Side-chain substitutions in a minibinder designed against a Thermoleophilaceae nucleotidyltransferase

The target was a nucleotidyltransferase from a Thermoleophilaceae bacterium, modelled with the sequence: MAERWTEFRPQEILGNLVSHGVDFVVVGGLAAVFHGSARITQDLDICFSPAPANLEVLGASLIEMHARLYGIEEPVPFTPDARTLASTEILTLATDLGKLDLLRSPDGASSYAELREASILVSVGSFAVRVASSHHLIAMKRAAGRPKDLADIAELEAIEGLRGQF

The starting design was an 84-residue minibinder with the sequence: SRMTAKELLKEAVAIFKELSEEQKSIFRKALEEIIKDFPKKVREYFRDNPGVSFEEQKEKVEELKREMFLSILEKAEKLLAESQ

Backbone model:
């Protein structure tokens, strides 16, 4: 299965995570879209609770979606067990439903708990997901320090600053 | 002669406060469209100008931001004028 052939189905990925009771917060490009960004994104980024019970249900969700390491032509064994999920800062995965990035530590927040507490709850069809606040999204993009993030930061700042003035 | 982005925003807020509640609702809908248009213009510029430096990108974003604030002010002025 080549990555460019997998249709990106973010609502179905989110539904799978929610149905397993996974504790996570949506970050990255799709989080910006939930705040009103017009950007197009081809992957889902989440930060997840490091609690051992959460790693178990996250692992079960990943198994159901047939997650494997993204961009590797040779089959490399990947078992999404608690040890692997706890020890890896960033996992870039291909699933039956599209690309999924798992981030153990949010660069723009001091902890997962901080990120989650400030997150907003967004309705997605029949369920809801937590989405990082615009403040944390801006902080994460600034921490990355990439020129390509300049447009995203400007967009998020406009969304938050201008709506607050009127 | 030429107003800064900060001056444009300050004036737009002042005019917005003079609008009726119905006009404020209309303005907020227009504001959402203006906000959506801004990052689209930024992304289109970068797509069409892949060789520009990071400093040129920053300058262009500030120019487009000023244009957005001008659009916001013009909408507020138009709505206020229609209340006469």
């Amino acid at each position: 299965m080549a990555e460019r052939w997998t249709e990106f189905r973010p609502q179905e990925i989110l539904g799978n995570l929610v149905s397993h009771g996974v504790d996570f917060v949506v970050v990255g490009g799709l989080a910006a879209v939930f705040h009103g960004s017009a950007r197009i994104t081809q992957d889902l980024d989440i930060c997840f609770s490091p609690a051992p019970a959460n790693l178990e249900v996250l692992g079960a969700s990943l198994i159901e979606m047939h997650a494997r390491l993204y961009g590797i032509e040779e089959p490399v064994p990947f078992t999404p067990d608690a040890r692997t999920l706890a020890s890896t800062e960033i996992l870039t995965l291909a699933t039956d439903l599209g690309k999924l990035d798992l981030l153990r530590s949010p660069d723009g927040a001091s902890s997962y708990a901080e990120l989650r507490e400030a997150s907003i709850l967004v309705s997605v069809g029949s369920f809801a997901v937590r989405v990082a606040s615009s403040h944390h999204l801006i902080a994460m993009k600034r921490a990355a320090g990439r020129p390509k993030d300049l447009a995203d930061i400007a967009e998020l700042e406009a969304i938050e600053g201008l709506r607050g003035q009127f | 002669s030429r107003m800064t982005a900060k001056e444009l925003l300050k004036e737009a807020v002042a005019i917005f406060k003079e609008l009726s509640e119905e006009q404020k609702s209309i303005f907020r809908k227009a504001l959402e469209e203006i906000i959506k248009d801004f990052p689209k213009k930024v992304r289109e510029y970068f797509r069409d100008n892949p060789g520009v430096s990071f400093e040129e990108q920053k300058e262009k974003v500030e120019e487009l931001k000023r244009e957005m604030f001008l659009s916001i002010l013009e909408k507020a002025e138009k709505l206020l004028a229609e209340s006469q």

All structures, and all effects of sequence changes on binding, were inferred from computational predictions and were not measured.

The first mutant combined L31F and V42I, which seemed to do nothing for predicted binding. Both substitutions enlarged hydrophobic side chains on the binder's second helix. Neither the starting design nor the mutant could be placed reliably on the target, so no contacts could be assigned to either. The starting design remained the parent sequence, meaning the best design so far and the one from which the next mutant was made.

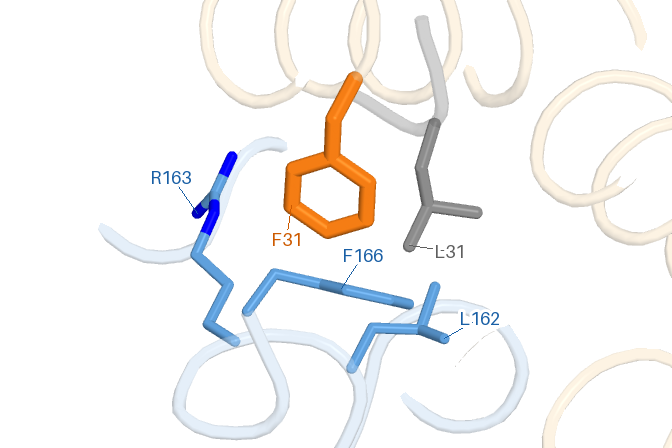
The binder's L31F substitution near target L162, R163 and F166, with the old side chain in gray, the new one in orange and target residues in blue. Dashes in these pictures mark polar contacts in a single prediction; the text goes by what most predictions agree on, which may be fewer bonds.

For F54M, predicted binding was about level with that of the parent sequence. A flexible methionine replaced an aromatic ring on the binder's third helix, but the placement of the binder stayed uncertain and offered no contacts to interpret. F54 was retained.

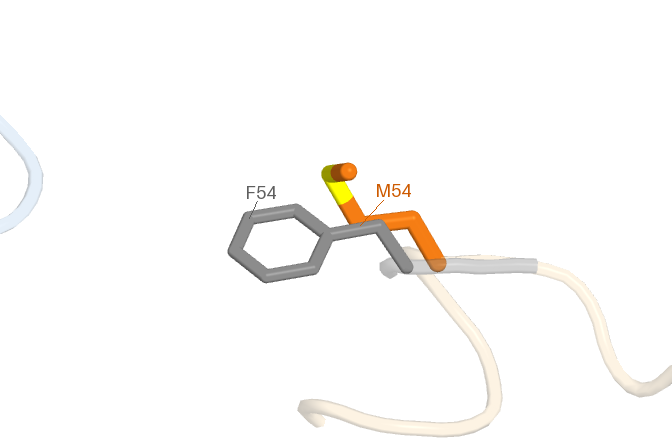
The binder's F54M substitution in superposed models, with no target residue near enough to be drawn.

Together, V42I and F46V were predicted to make binding stronger. A defined complex emerged, in which binder I42 lay against target L150 and A151, while binder V46, also on the second helix, grazed target P147. V42I had not sufficed alongside L31F, which suggests that removing the bulky ring at position 46 helped the helix settle. However, F46V was never examined alone, and the gain may have required both substitutions. The pair entered the parent sequence.

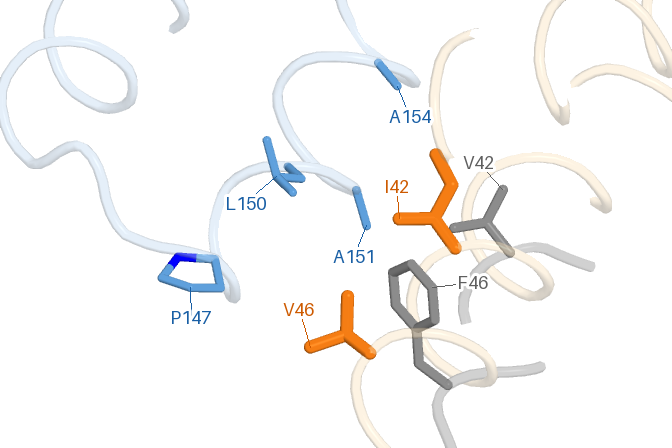
The binder's V42I and F46V substitutions beside target P147, L150, A151 and A154.

The I42G and F54H pair appeared to hurt predicted binding severely. In the parent sequence, binder I42 covered target L150 and A151, and binder F54 rested on target P147 and L150, whereas the mutant had no dependable binding position. Glycine removes a side chain and tends to destabilize helices, and histidine is more polar than phenylalanine. Either could have disrupted this nonpolar patch, and both were discarded.

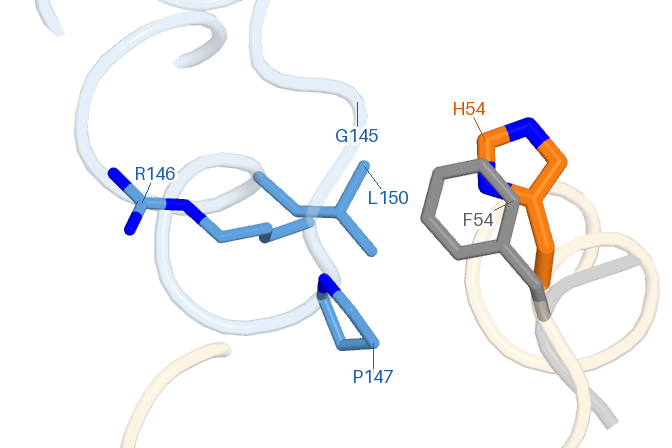
The binder's F54H substitution in superposed models, with target G145, R146, P147 and L150.

With F38W, computed binding was far weaker than for the parent sequence. Binder F38, on the second helix, had sat against target A154 and A158, but with tryptophan the complex was no longer well defined. Small alanines let a neighbouring helix approach closely, and the larger indole ring probably did not fit the space available. F38 was kept.

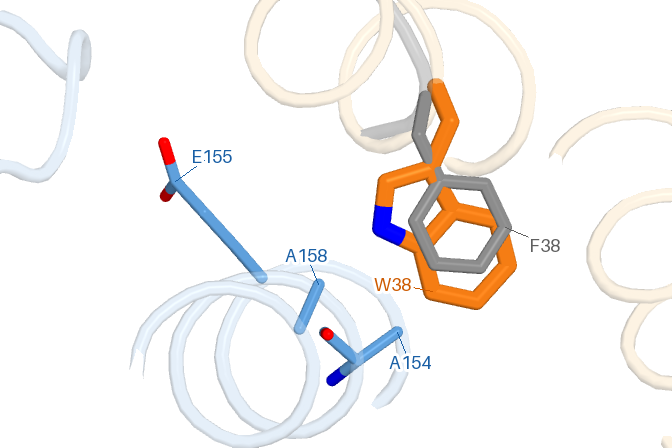
The binder's F38W substitution in superposed models, with target A154, E155 and A158.

Introducing M68T and I72N was predicted to make binding much weaker. On the binder's third helix, M68 had contacted target A158 and L162, and I72 had contacted target L162 and F166. The mutant could not be positioned with any certainty. Shorter or more polar side chains presumably made poor partners for this hydrophobic surface, although the two effects could not be separated. Neither substitution was adopted.

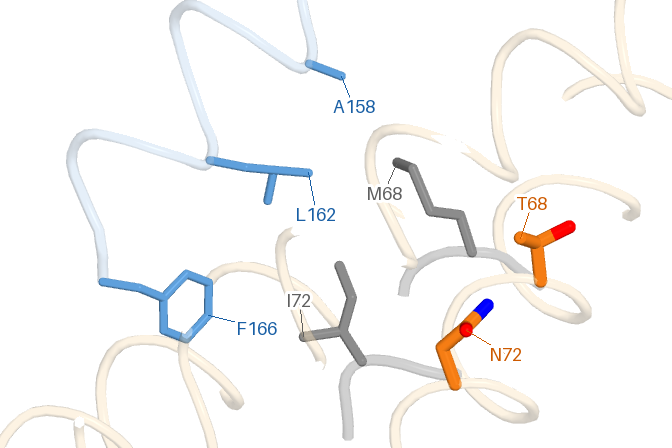
The binder's M68T and I72N substitutions in superposed models, with target A158, L162 and F166.

The L9K and R28K pair seemed to leave predicted binding much as it was. On the binder's first helix, L9 had touched target F166, whereas K9 lay along target L162 and Q165 and formed a hydrogen bond to the backbone of target G161. On the second helix, R28 had been hydrogen-bonded to the backbone of target F166, a residue that K28 only brushed. Binder I72 also lost its contacts with target L162 and F166. The gains and losses may have cancelled, and the parent sequence stood.

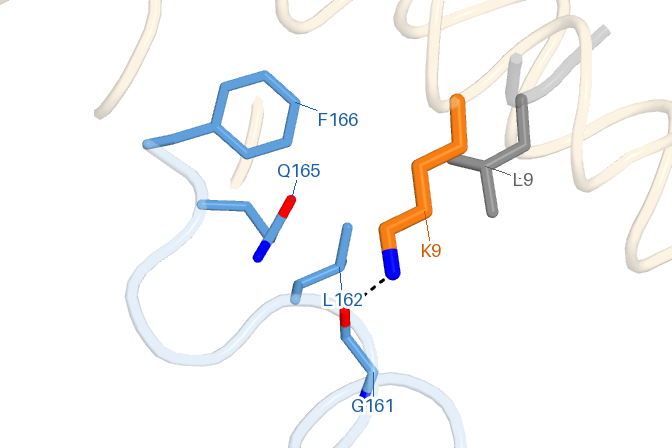
The binder's L9K substitution among target G161, L162, Q165 and F166.

For F69H, modelled binding improved relative to the parent sequence. Binder F69, on the third helix, had leaned on target L162, while H69 made only marginal contact with it. Elsewhere, binder V13 gained a contact with target Q165. The smaller ring may have let the neighbouring helices adjust, but the contacts did not clearly explain the improvement. F69H was carried forward.

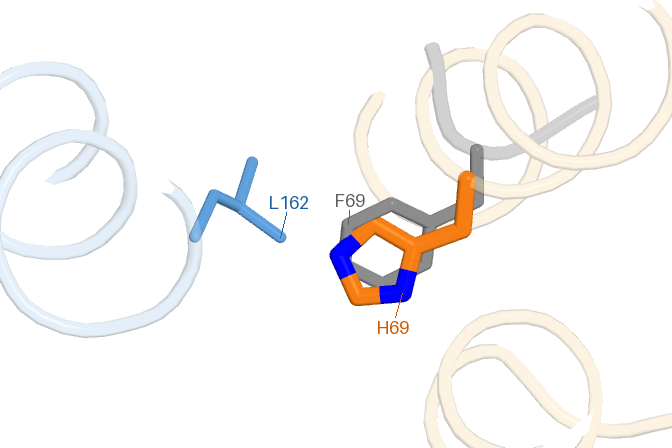
The binder's F69H substitution beside target L162.

V61I was expected to make binding weaker. Both valine and isoleucine at this position on the binder's third helix contacted target L150. Binder Q57 gained a contact with that leucine, but binder I42 lost its own, binder F54 left target P147, and the salt bridge from binder E32 to target R163 disappeared. The added methyl group may have crowded the site and shifted the binder. V61 was retained.

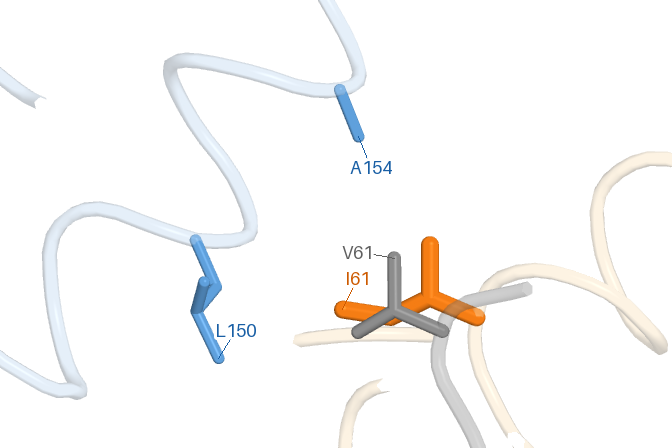
The binder's V61I substitution near target L150 and A154.

The combination of E32M and V61I also seemed to hurt predicted binding. Binder E32, on the second helix, had lain against target R163 and formed a salt bridge with it, whereas M32 found no consistent partner. Binder I61 still touched target L150, but binder I42 again lost that contact, and binder A12 lost target F166. Because V61I had been unfavorable by itself, the decline could not be attributed to the methionine. The parent sequence was unchanged.

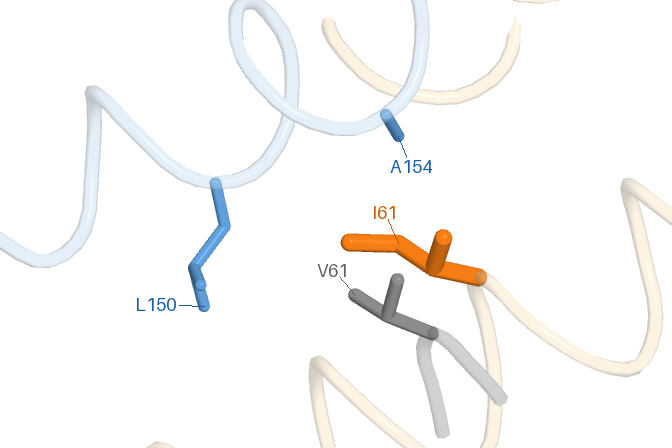
The V61I substitution of the binder's E32M and V61I mutant, near target L150 and A154.

With K36H and P39A, both on the second helix, predicted binding was better than for the parent sequence. Binder H36 kept the lysine's contact with target A38 and added a hydrogen bond to target E155. Binder P39 had touched target A151 and E155, and A39 kept only the latter. Binder I35 gained target A158 and I159, and binder R43 formed a salt bridge with target E155, although binder V13 lost target Q165 and binder F54 lost target P147 and L150. Replacing proline may have regularized the helix, while histidine supplied a partner for the acidic side chain, but neither effect was isolated. Both substitutions were kept.

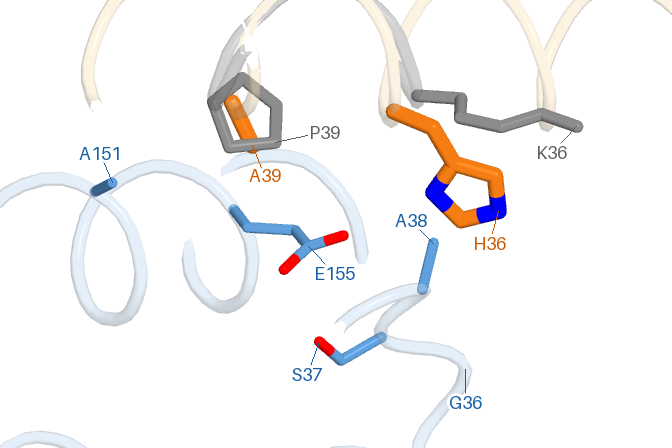
The binder's K36H and P39A substitutions with target G36, S37, A38, A151 and E155.

Q57V was predicted to make binding stronger. On the binder's third helix, the glutamine had contacted only target L150, whereas valine reached both target P147 and L150. A compact hydrophobic side chain plausibly suited these nonpolar residues better than an amide did. Binder V46 moved from target P147 to K148, and binder V13 and L31 gained target Q165 and L162, respectively. Binder I42 lost target L150, and binder R43 lost target A151. Q57V joined the parent sequence.

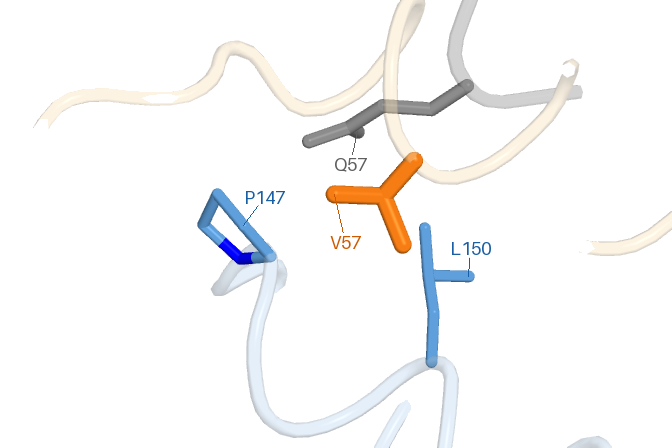
The binder's Q57V substitution beside target P147 and L150.

The L9I and E32M pair appeared to help predicted binding. Binder L9 had touched target L162 and F166, and I9 kept only L162. Binder M32 gave up the glutamate's salt bridge with target R163 but now nestled against target G36, I159 and R163. Binder R43 regained target A151, while binder V13 lost target Q165 and binder V57 lost target P147. The broader nonpolar contact may have outweighed the lost charge pair. Since methionine had found no such site in the earlier mutant containing V61I, its fit probably depended on the surrounding sequence, and L9I may also have contributed. Both were carried forward.

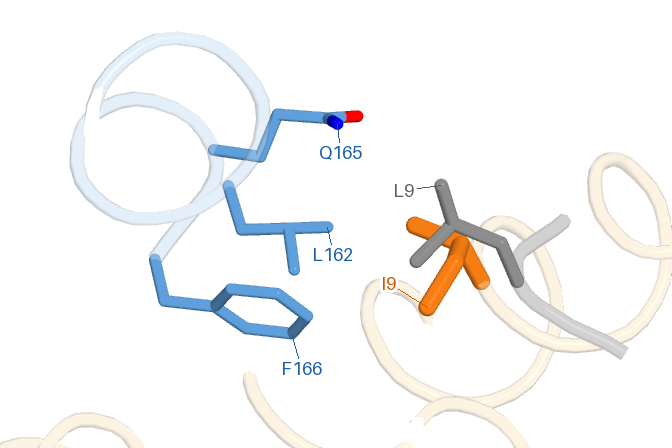
The binder's L9I substitution near target L162, Q165 and F166.

For F54A, computed binding was roughly unchanged from the parent sequence. Binder F54 had rested against target G145 and L150, while alanine only skimmed target G145, P147 and L150. Binder V46 gained target P147 and binder V61 gained target A154, though binder R43 lost target A151. The ring thus appeared dispensable in this background, perhaps because its neighbours compensated. F54 was left in place.

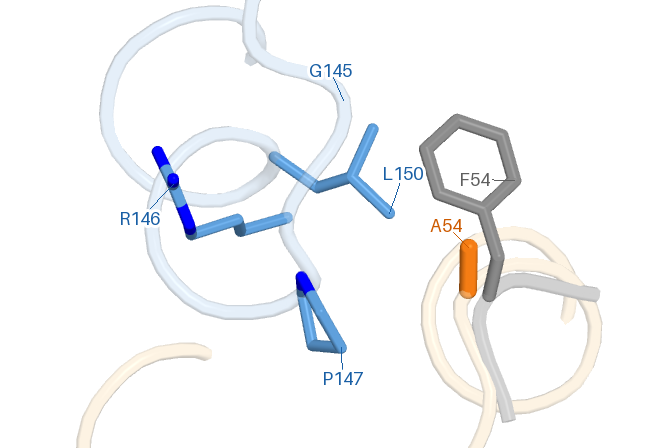
The binder's F54A substitution with target G145, R146, P147 and L150.

F16L was predicted to make binding no different. Leucine on the binder's first helix preserved the phenylalanine's contact with target F166, and binder R28 gained a close contact with the same residue. A hydrophobic side chain seemed sufficient here without being aromatic. The substitution was not adopted.

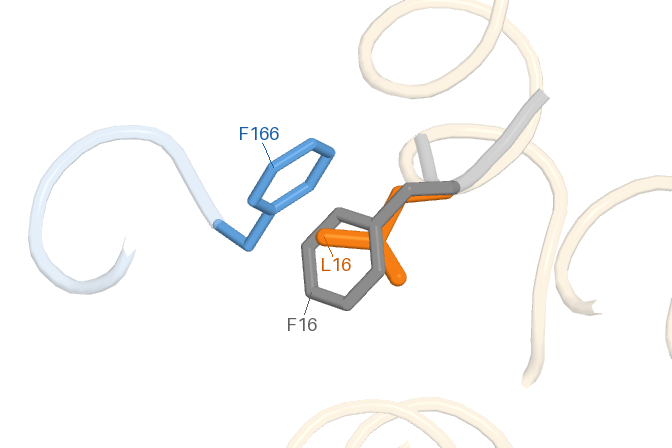
The binder's F16L substitution beside target F166.

The best design overall was therefore the mutant that introduced L9I and E32M, which also carried K36H, P39A, V42I, F46V, Q57V and F69H. Its modelled interface was well defined, and its predicted binding was far better than that of the starting design. Its sequence was: SRMTAKELIKEAVAIFKELSEEQKSIFRKALMEIIHDFAKKIREYVRDNPGVSFEEVKEKVEELKREMHLSILEKAEKLLAESQ

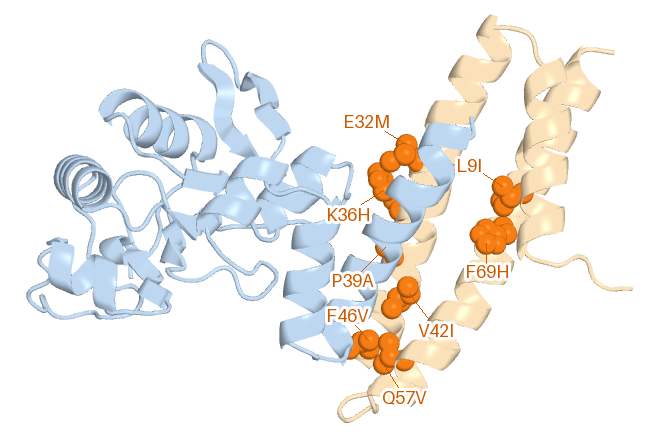
The final complex, with the target in pale blue, the binder in pale orange and side chains that differ from the starting design as orange spheres.

Taken together, the predictions favored hydrophobic coverage along the target helix running from P147 to Q165 and around the adjoining F166. At one end, binder A12, V13, F16, F27, L31 and I72 surrounded target F166, and binder R28 hydrogen-bonded to its backbone. Binder I9, L31, I35 and M68 covered target L162, and binder M32 and I35 met target I159. The target's alanines were matched by nonpolar residues, with binder F38 on A154 and binder I42 on A151. At the other end, the models favored compact valines at binder positions 46, 57 and 61, near target P147, K148 and L150. Polar contacts complemented this surface, as binder R43 paired with target D152 and E155, and binder H36 hydrogen-bonded to the backbone of target G36 in the final model.

The models tolerated smaller side chains at binder positions 16 and 54, and preferred histidine to phenylalanine at 69 and, in combination with H36, alanine to proline at 39. They disfavored extra bulk at binder positions 38 and 61, glycine at 42 paired with histidine at 54, and the joint replacement of the hydrophobic residues at 68 and 72 with polar ones.